Target, the conjugal transfer protein TraR from Micromonosporaceae: MLSRQDQLDALRAVLEEQFQRQTEELTELTVYSGDPERNGYDPHEIATRIATTRQTLAETTQALQRMAEGTYGRCEECQADIPVERLEIRPQARYCVACQRVRSA

Starting nanobody: QVQLVESGGGLVQAGGSLRLSCAASGSISSIEIMGWYRQAPGKQRELVAAIGPPGYKSYADSVKGRFTISRDNAKNTVYLQMNSLKPGDTAVYYCNLLASRGGALLAYWGQGTQVTVSS

Predicted complex (target, then binder):
Amino acid sequence: MLSRQDQLDALRAVLEEQFQRQTEELTELTVYSGDPERNGYDPHEIATRIATTRQTLAETTQALQRMAEGTYGRCEECQADIPVERLEIRPQARYCVACQRVRSA
Amino acid sequence: QVQLVESGGGLVQAGGSLRLSCAASGSISSIEIMGWYRQAPGKQRELVAAIGPPGYKSYADSVKGRFTISRDNAKNTVYLQMNSLKPGDTAVYYCNLLASRGGALLAYWGQGTQVTVSS
Repeated sequence: MLSRQDQLDALRAVLEEQFQRQTEELTELTVYSGDPERNGYDPHEIATRIATTRQTLAETTQALQRMAEGTYGRCEECQADIPVERLEIRPQARYCVACQRVRSA
Repeated sequence: QVQLVESGGGLVQAGGSLRLSCAASGSISSIEIMGWYRQAPGKQRELVAAIGPPGYKSYADSVKGRFTISRDNAKNTVYLQMNSLKPGDTAVYYCNLLASRGGALLAYWGQGTQVTVSS
């Protein structure tokens, strides 16, 4: 049985891999959008993917910063521990399920 | 308009060190990512190291513990300190900068600098 800290440590590796992948994707999309030789691509779709990737990367880096600060895995609204199963699905989560539902309503 | 000027490449024996520099000049409004890529013959270009917001540094597994990326804001310069070099590090190294300008994200690349590690 893994401790909560062991489970959170495993999530750091996940977030680090996500940072690498998202950085590479954003770079490739950005190069692609500026390439005069591109064919058959919808510029609006590419701009949307760039925007989405920039947002996702920001969330990933903010989660990594919370790990460095020692606050990762704590709900920013109610201060309770965020369930590990929620973090396993969405490592960037800032709120527990209950607080997220209130904020999304 | 941003221009990147790379320096510091060369030939070095295995176990040696090199420091790559990339100076950014021109009108820089908002830098989101600074990084180093490399491409060896017959291989795809790969991300070696990056600094992302808010300054988080990331490294490819193959270089962790040996390479260090850093930034000097006063000089608009990014560095890659490469220690304990191996023949497998032989590649052309490219500086890369993603910056916002007028609401758009733009990619800037250096011309590349050759790093050759002899056994």

The site lay on the target's helices, where nonpolar F19, L26, L57 and L64 sat among threonines, glutamines and charged residues. From the binder's CDR2, Y56 and S58 rested on target F19, while L98 and L105 of CDR3 met target L26. E32 in CDR1 formed a salt bridge with target R54, and framework residues Y37, L47 and W109 lay along the target helix from Q20 to V31.

All structures and binding outcomes described here came from computational prediction, and none was measured. Numbering is sequential along each chain and follows no antibody scheme. The parent is the best design at the time of each trial.

## Trial 1: Position 56

Y56->R in CDR2 was predicted to weaken binding and was dropped. Arginine still lay against target F19 and L64 but lacked tyrosine's hydrogen bond to target E16. A flexible, charged side chain probably suited that nonpolar patch less than an aromatic ring did.

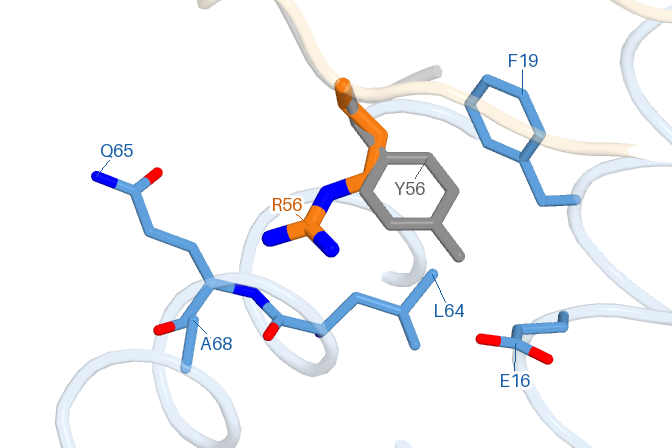
Y56->R, with the old side chain gray, the new one orange, and target E16, F19, L64, Q65 and A68 blue. In every panel, a dashed line is a polar contact in that particular model; the discussion ignores those that don't recur across predictions.

## Trial 2: Positions 56 and 105

Y56->F with L105->H in CDR3 ranked worse than the parent. Phenylalanine kept touching target E16, F19 and L64 but had no hydroxyl to bond with E16. Histidine hydrogen-bonded to target R54 and traded target L26 for I50, while binder L47 lost some packing. Leaving L26 may have mattered, though neither substitution was isolated.

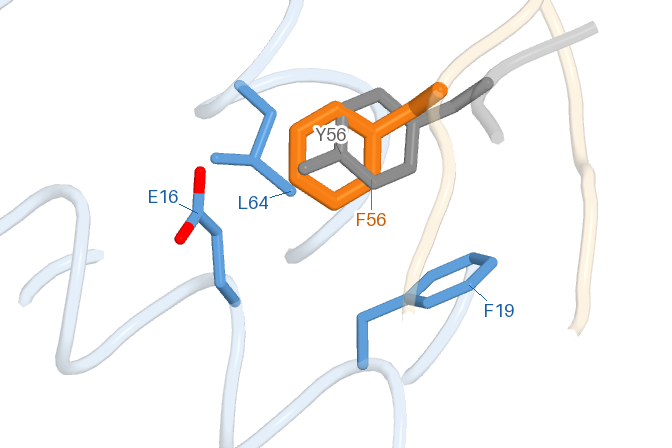
Y56->F beside target E16, F19 and L64.

## Trial 3: Position 96

With N96->K at the base of CDR3, predicted affinity was lower. Asparagine had only grazed target T27, and the variant could not be placed reliably on the target, so the contacts offered no explanation.

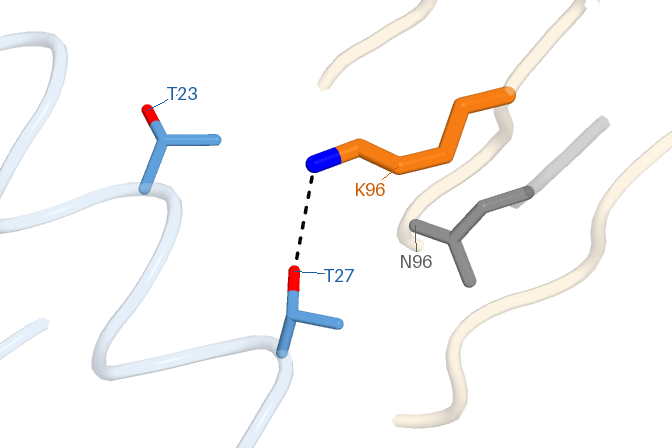
N96->K with target T23 and T27.

## Trial 4: Positions 59 and 106

Y59->H in CDR2 and L106->G in CDR3 were together predicted to strengthen binding, and this design became the parent. Before and after, the two positions merely brushed target Q20 and T30, respectively. Binder A50 gained contact with target F19, and binder Y56 reached target T61 while losing its hydrogen bond to target E16. The benefit may therefore have been indirect.

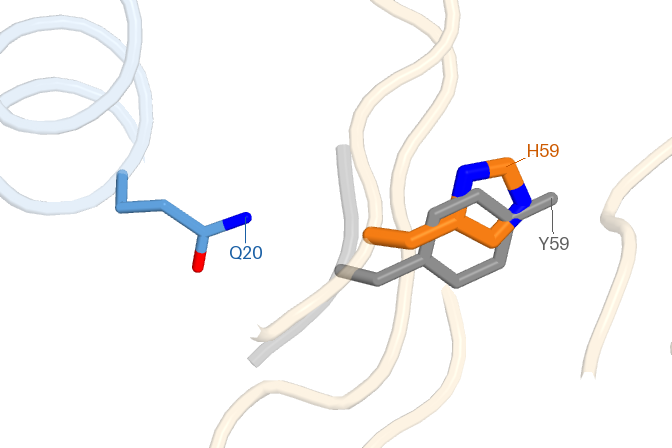
Y59->H near target Q20.

## Trial 5: Positions 54 and 56

The CDR2 pair P54->K and Y56->F left predicted binding about the same and was not kept. Lysine, like proline, hardly met the target, while the aromatic ring exchanged target F19 for Q65. Binder I33 replaced A50 against F19. Two polar links disappeared with no evident net cost: binder P53 to target T61, and binder K64 to target E16.

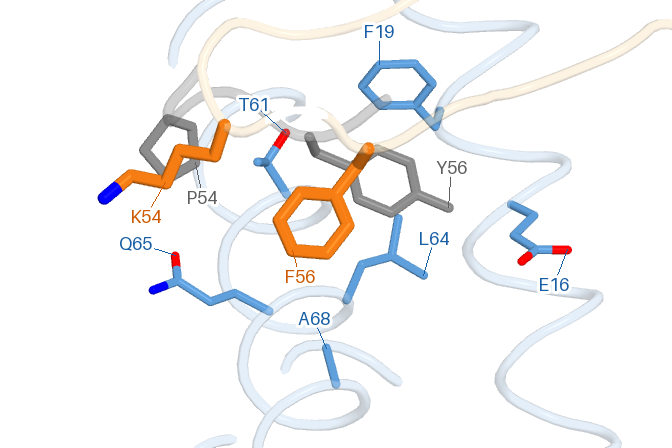
Y56->F and P54->K with target E16, F19, T61, L64, Q65 and A68.

## Trial 6: Position 32

The variant carrying E32->Q in CDR1 was predicted to bind worse. Its salt bridge with target R54 became a hydrogen bond. Because glutamine is nearly the same size as glutamate, the loss pointed to the value of a negative charge opposite this arginine.

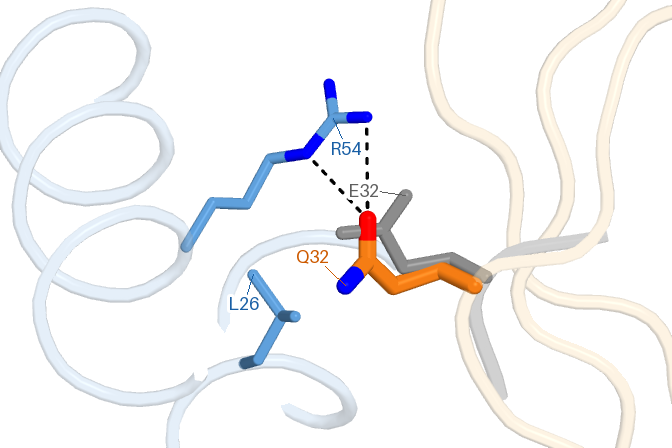
E32->Q beside target L26 and R54.

## Trial 7: Position 105

L105->F ranked level with the parent, which stayed in place. The ring held on to target L26 and met target I50 and R54 in place of T30. Binder H59 gained a backbone hydrogen bond, but binder I33, Y56 and L98 each lost packing. A larger nonpolar group seemed to fit without adding much.

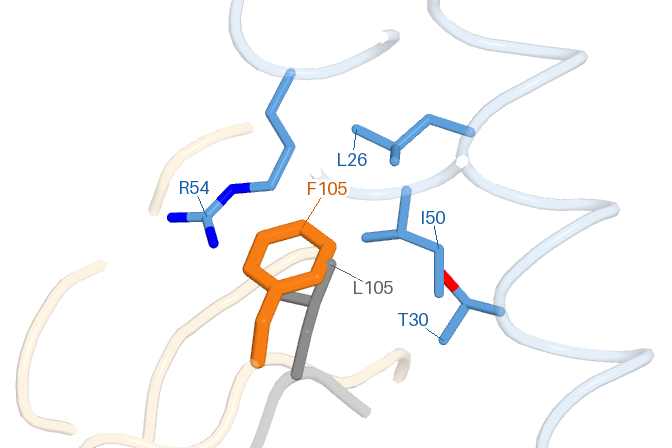
L105->F among target L26, T30, I50 and R54.

## Trial 8: Position 53

Predicted affinity was essentially unchanged by P53->G in CDR2, so proline was retained. Glycine gave up the backbone hydrogen bond to target T61, and binder A50 came away from target F19. Neither contact appeared essential.

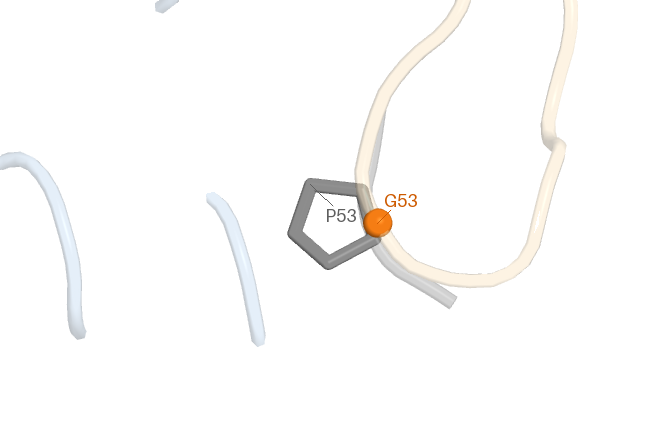
P53->G, with no target residue near enough to be drawn.

## Trial 9: Position 52

G52->A in CDR2 gave stronger predicted binding and was carried forward. Glycine had scarcely reached target F19, whereas alanine packed against it, probably filling a small gap beside the ring with its methyl group. Binder L105 also gained contact with target R54. A backbone hydrogen bond formed between binder L47 and target E24, while the one between binder P53 and target T61 was lost.

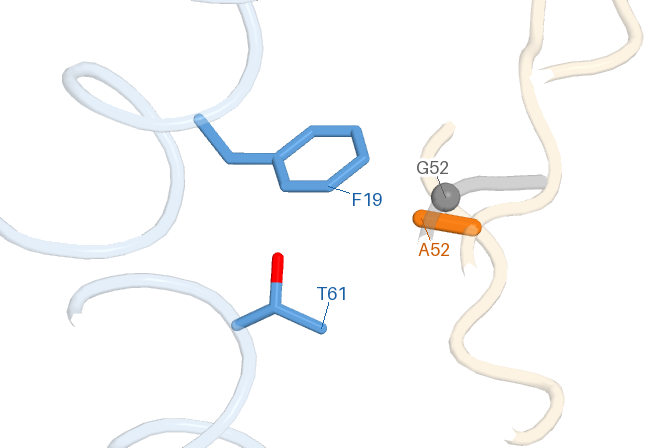
G52->A with target F19 and T61.

## Trial 10: Positions 53 and 96

Combining P53->L with N96->P lowered predicted affinity. Leucine stayed at the fringe of target T61, and the new proline made no lasting target contact. Binder H59 gained a backbone hydrogen bond and binder L47 lost one. These contacts explained little, although proline, which lacks a backbone NH, may have disturbed the strand leading into CDR3.

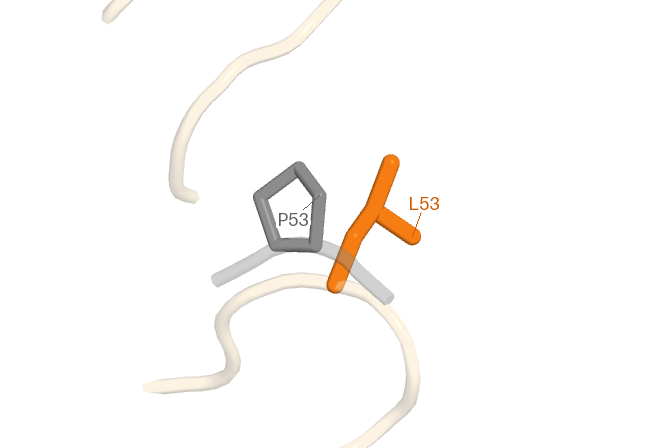
P53->L, with no target residue within drawing range.

## Trial 11: Positions 55 and 56

G55->R and Y56->F in CDR2 made no real difference to predicted binding and were set aside. Position 55 engaged the target in neither design. Phenylalanine reproduced tyrosine's packing on target F19, T61 and L64, suggesting that the ring mattered more than the hydroxyl. Binder Y37 and P54 lost some packing without an apparent penalty.

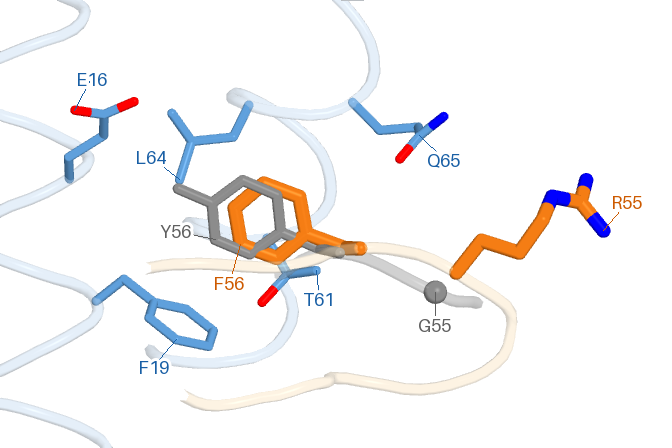
Y56->F and G55->R with target E16, F19, T61, L64 and Q65.

## Trial 12: Positions 33 and 105

Predicted binding was far weaker with I33->T in CDR1 and L105->S in CDR3. Isoleucine had packed against target L57, and leucine against target L26, T30 and R54, but their smaller, polar replacements only skimmed the surface. The binder shifted, making some new contacts while breaking its E32 salt bridge and its Y37 contacts with target T27. Losing nonpolar support in two loops probably unseated it.

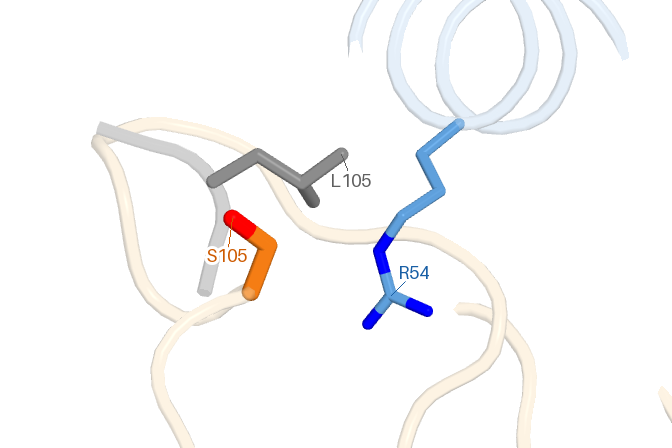
L105->S near target R54, with the parent laid onto the new pose.

## Trial 13: Positions 105 and 107

The CDR3 pair L105->S and A107->N ranked far worse. In the parent, both residues had rested on target T30, with leucine also covering target L26 and R54. The variant had no dependable pose from which to read new contacts. Serine at 105 was shared with the previous trial, making it a likely but unproven cause.

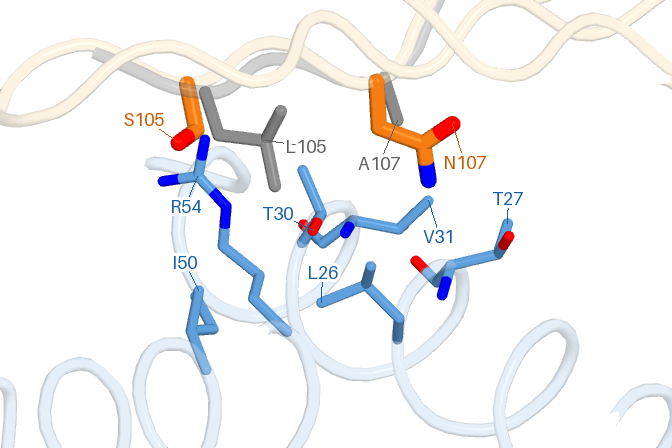
L105->S and A107->N laid onto the parent's pose, with target L26, T27, T30, V31, I50 and R54.

## Trial 14: Position 105

On its own, L105->T was predicted to weaken binding. Threonine hydrogen-bonded to target R54 but surrendered leucine's packing on target L26, T30 and R54, and binder L98 also left T30. A polar bond apparently could not replace that nonpolar coverage.

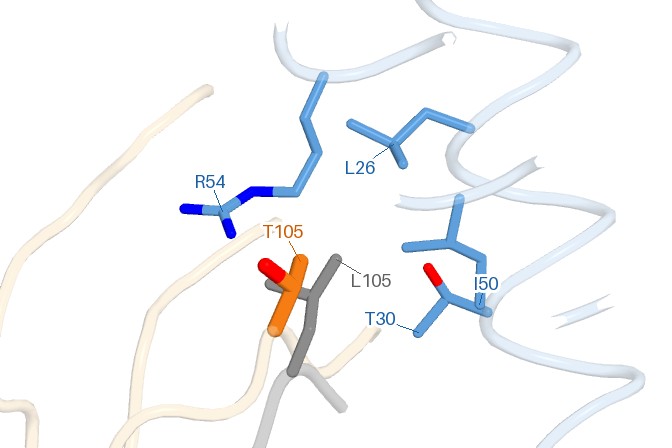
L105->T among target L26, T30, I50 and R54.

## Trial 15: Positions 54 and 100

With P54->N in CDR2 and S100->T in CDR3, predicted affinity was higher, and both entered the parent. Asparagine lay against target Q65 as proline had, and threonine remained at the edge of target R54. The only new contact was a backbone hydrogen bond between binder H59 and target Q20. That bond had also appeared in variants that did not improve, so the cause remained unclear.

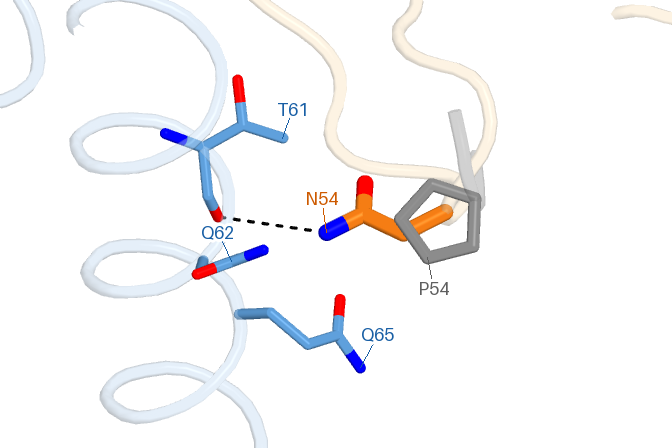
P54->N with target T61, Q62 and Q65.

## Trial 16: Positions 52 and 56

The design with A52->S and Y56->L in CDR2 was predicted to bind worse. Both positions stopped packing on target F19: serine only brushed it, and leucine lay on target T61 and L64. Binder N54 and H59 also lost their holds on target Q65 and Q20. Uncovering F19 was a plausible cause, with either substitution possibly responsible.

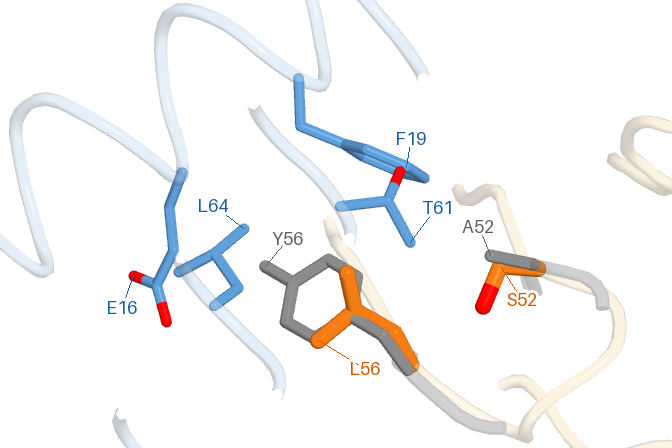
Y56->L and A52->S with target E16, F19, T61 and L64.

## Trial 17: Positions 59 and 105

H59->M in CDR2 with L105->D in CDR3 gave much lower predicted affinity. Methionine preserved the backbone hydrogen bond to target Q20. Aspartate formed a salt bridge with target R54 but abandoned target L26 and T30, and binder L47 lost its bond to target E24. Placing a charge at a partly nonpolar patch was the likelier problem, consistent with L105->T.

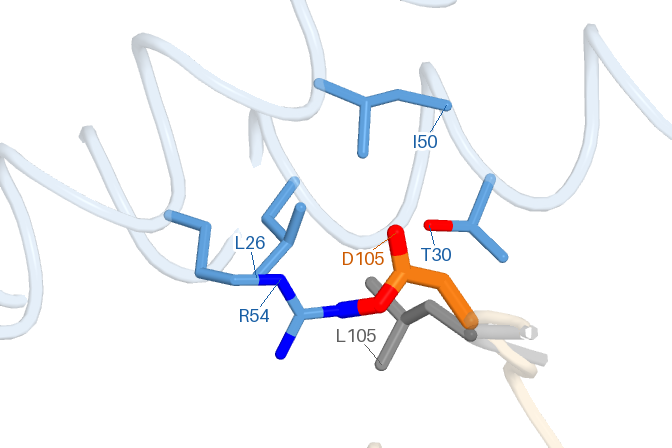
L105->D among target L26, T30, I50 and R54.

## Trial 18: Positions 105 and 106

L105->F with G106->Q in CDR3 ranked about the same, and the parent was retained. Phenylalanine kept all of leucine's partners and added target I50, while glutamine, like glycine, hardly touched target T30. Binder L47 lost its bond to target E24. Extra nonpolar bulk again seemed tolerated but unrewarded.

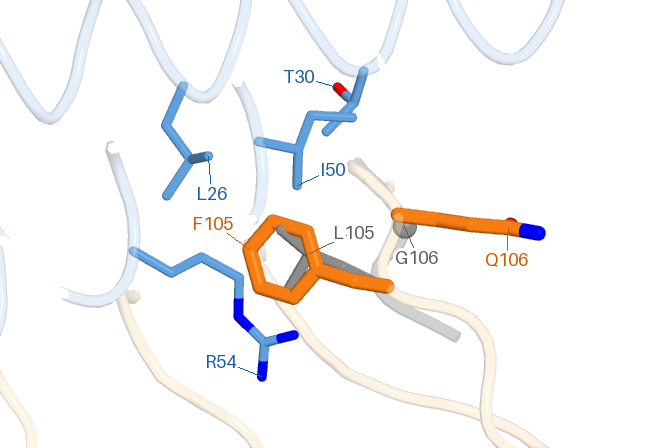
L105->F and G106->Q with target L26, T30, I50 and R54.

## The best design and what the predictions favored

The best design came from trial 15: QVQLVESGGGLVQAGGSLRLSCAASGSISSIEIMGWYRQAPGKQRELVAAIAPNGYKSHADSVKGRFTISRDNAKNTVYLQMNSLKPGDTAVYYCNLLATRGGALGAYWGQGTQVTVSS

It carried G52->A, P54->N, Y59->H, S100->T and L106->G. It was predicted to bind far better than the starting nanobody, with a confidently modelled interface.

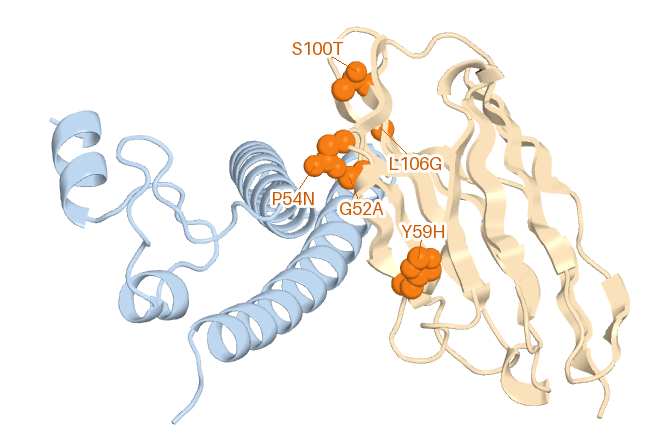
The final complex, with the target pale blue, the binder pale orange and the side chains that differ from the start as orange spheres.

The predictions favored nonpolar coverage of two target patches. Around target F19 and L64, they preferred alanine at binder position 52, the only gain traced to a single substitution, and an aromatic ring at 56, with binder I33 covering target F19 and L57. Around target L26 and T30, they preferred leucine or phenylalanine at binder position 105, alongside binder L98 and A107. Target R54 was better matched by glutamate than by glutamine at binder position 32.

Binder Y37, L47, S58, K64 and W109 also carried the interface but were never varied. Binder N54, H59, T100 and G106 arrived in favorable pairs, so their individual worth remained unknown.

The predictions argued against arginine at binder position 56, lysine at 96, and combinations that pulled CDR2 off target F19. Most consistently, they disfavored designs with a polar or charged residue at 105, even when it gained a hydrogen bond or salt bridge to target R54.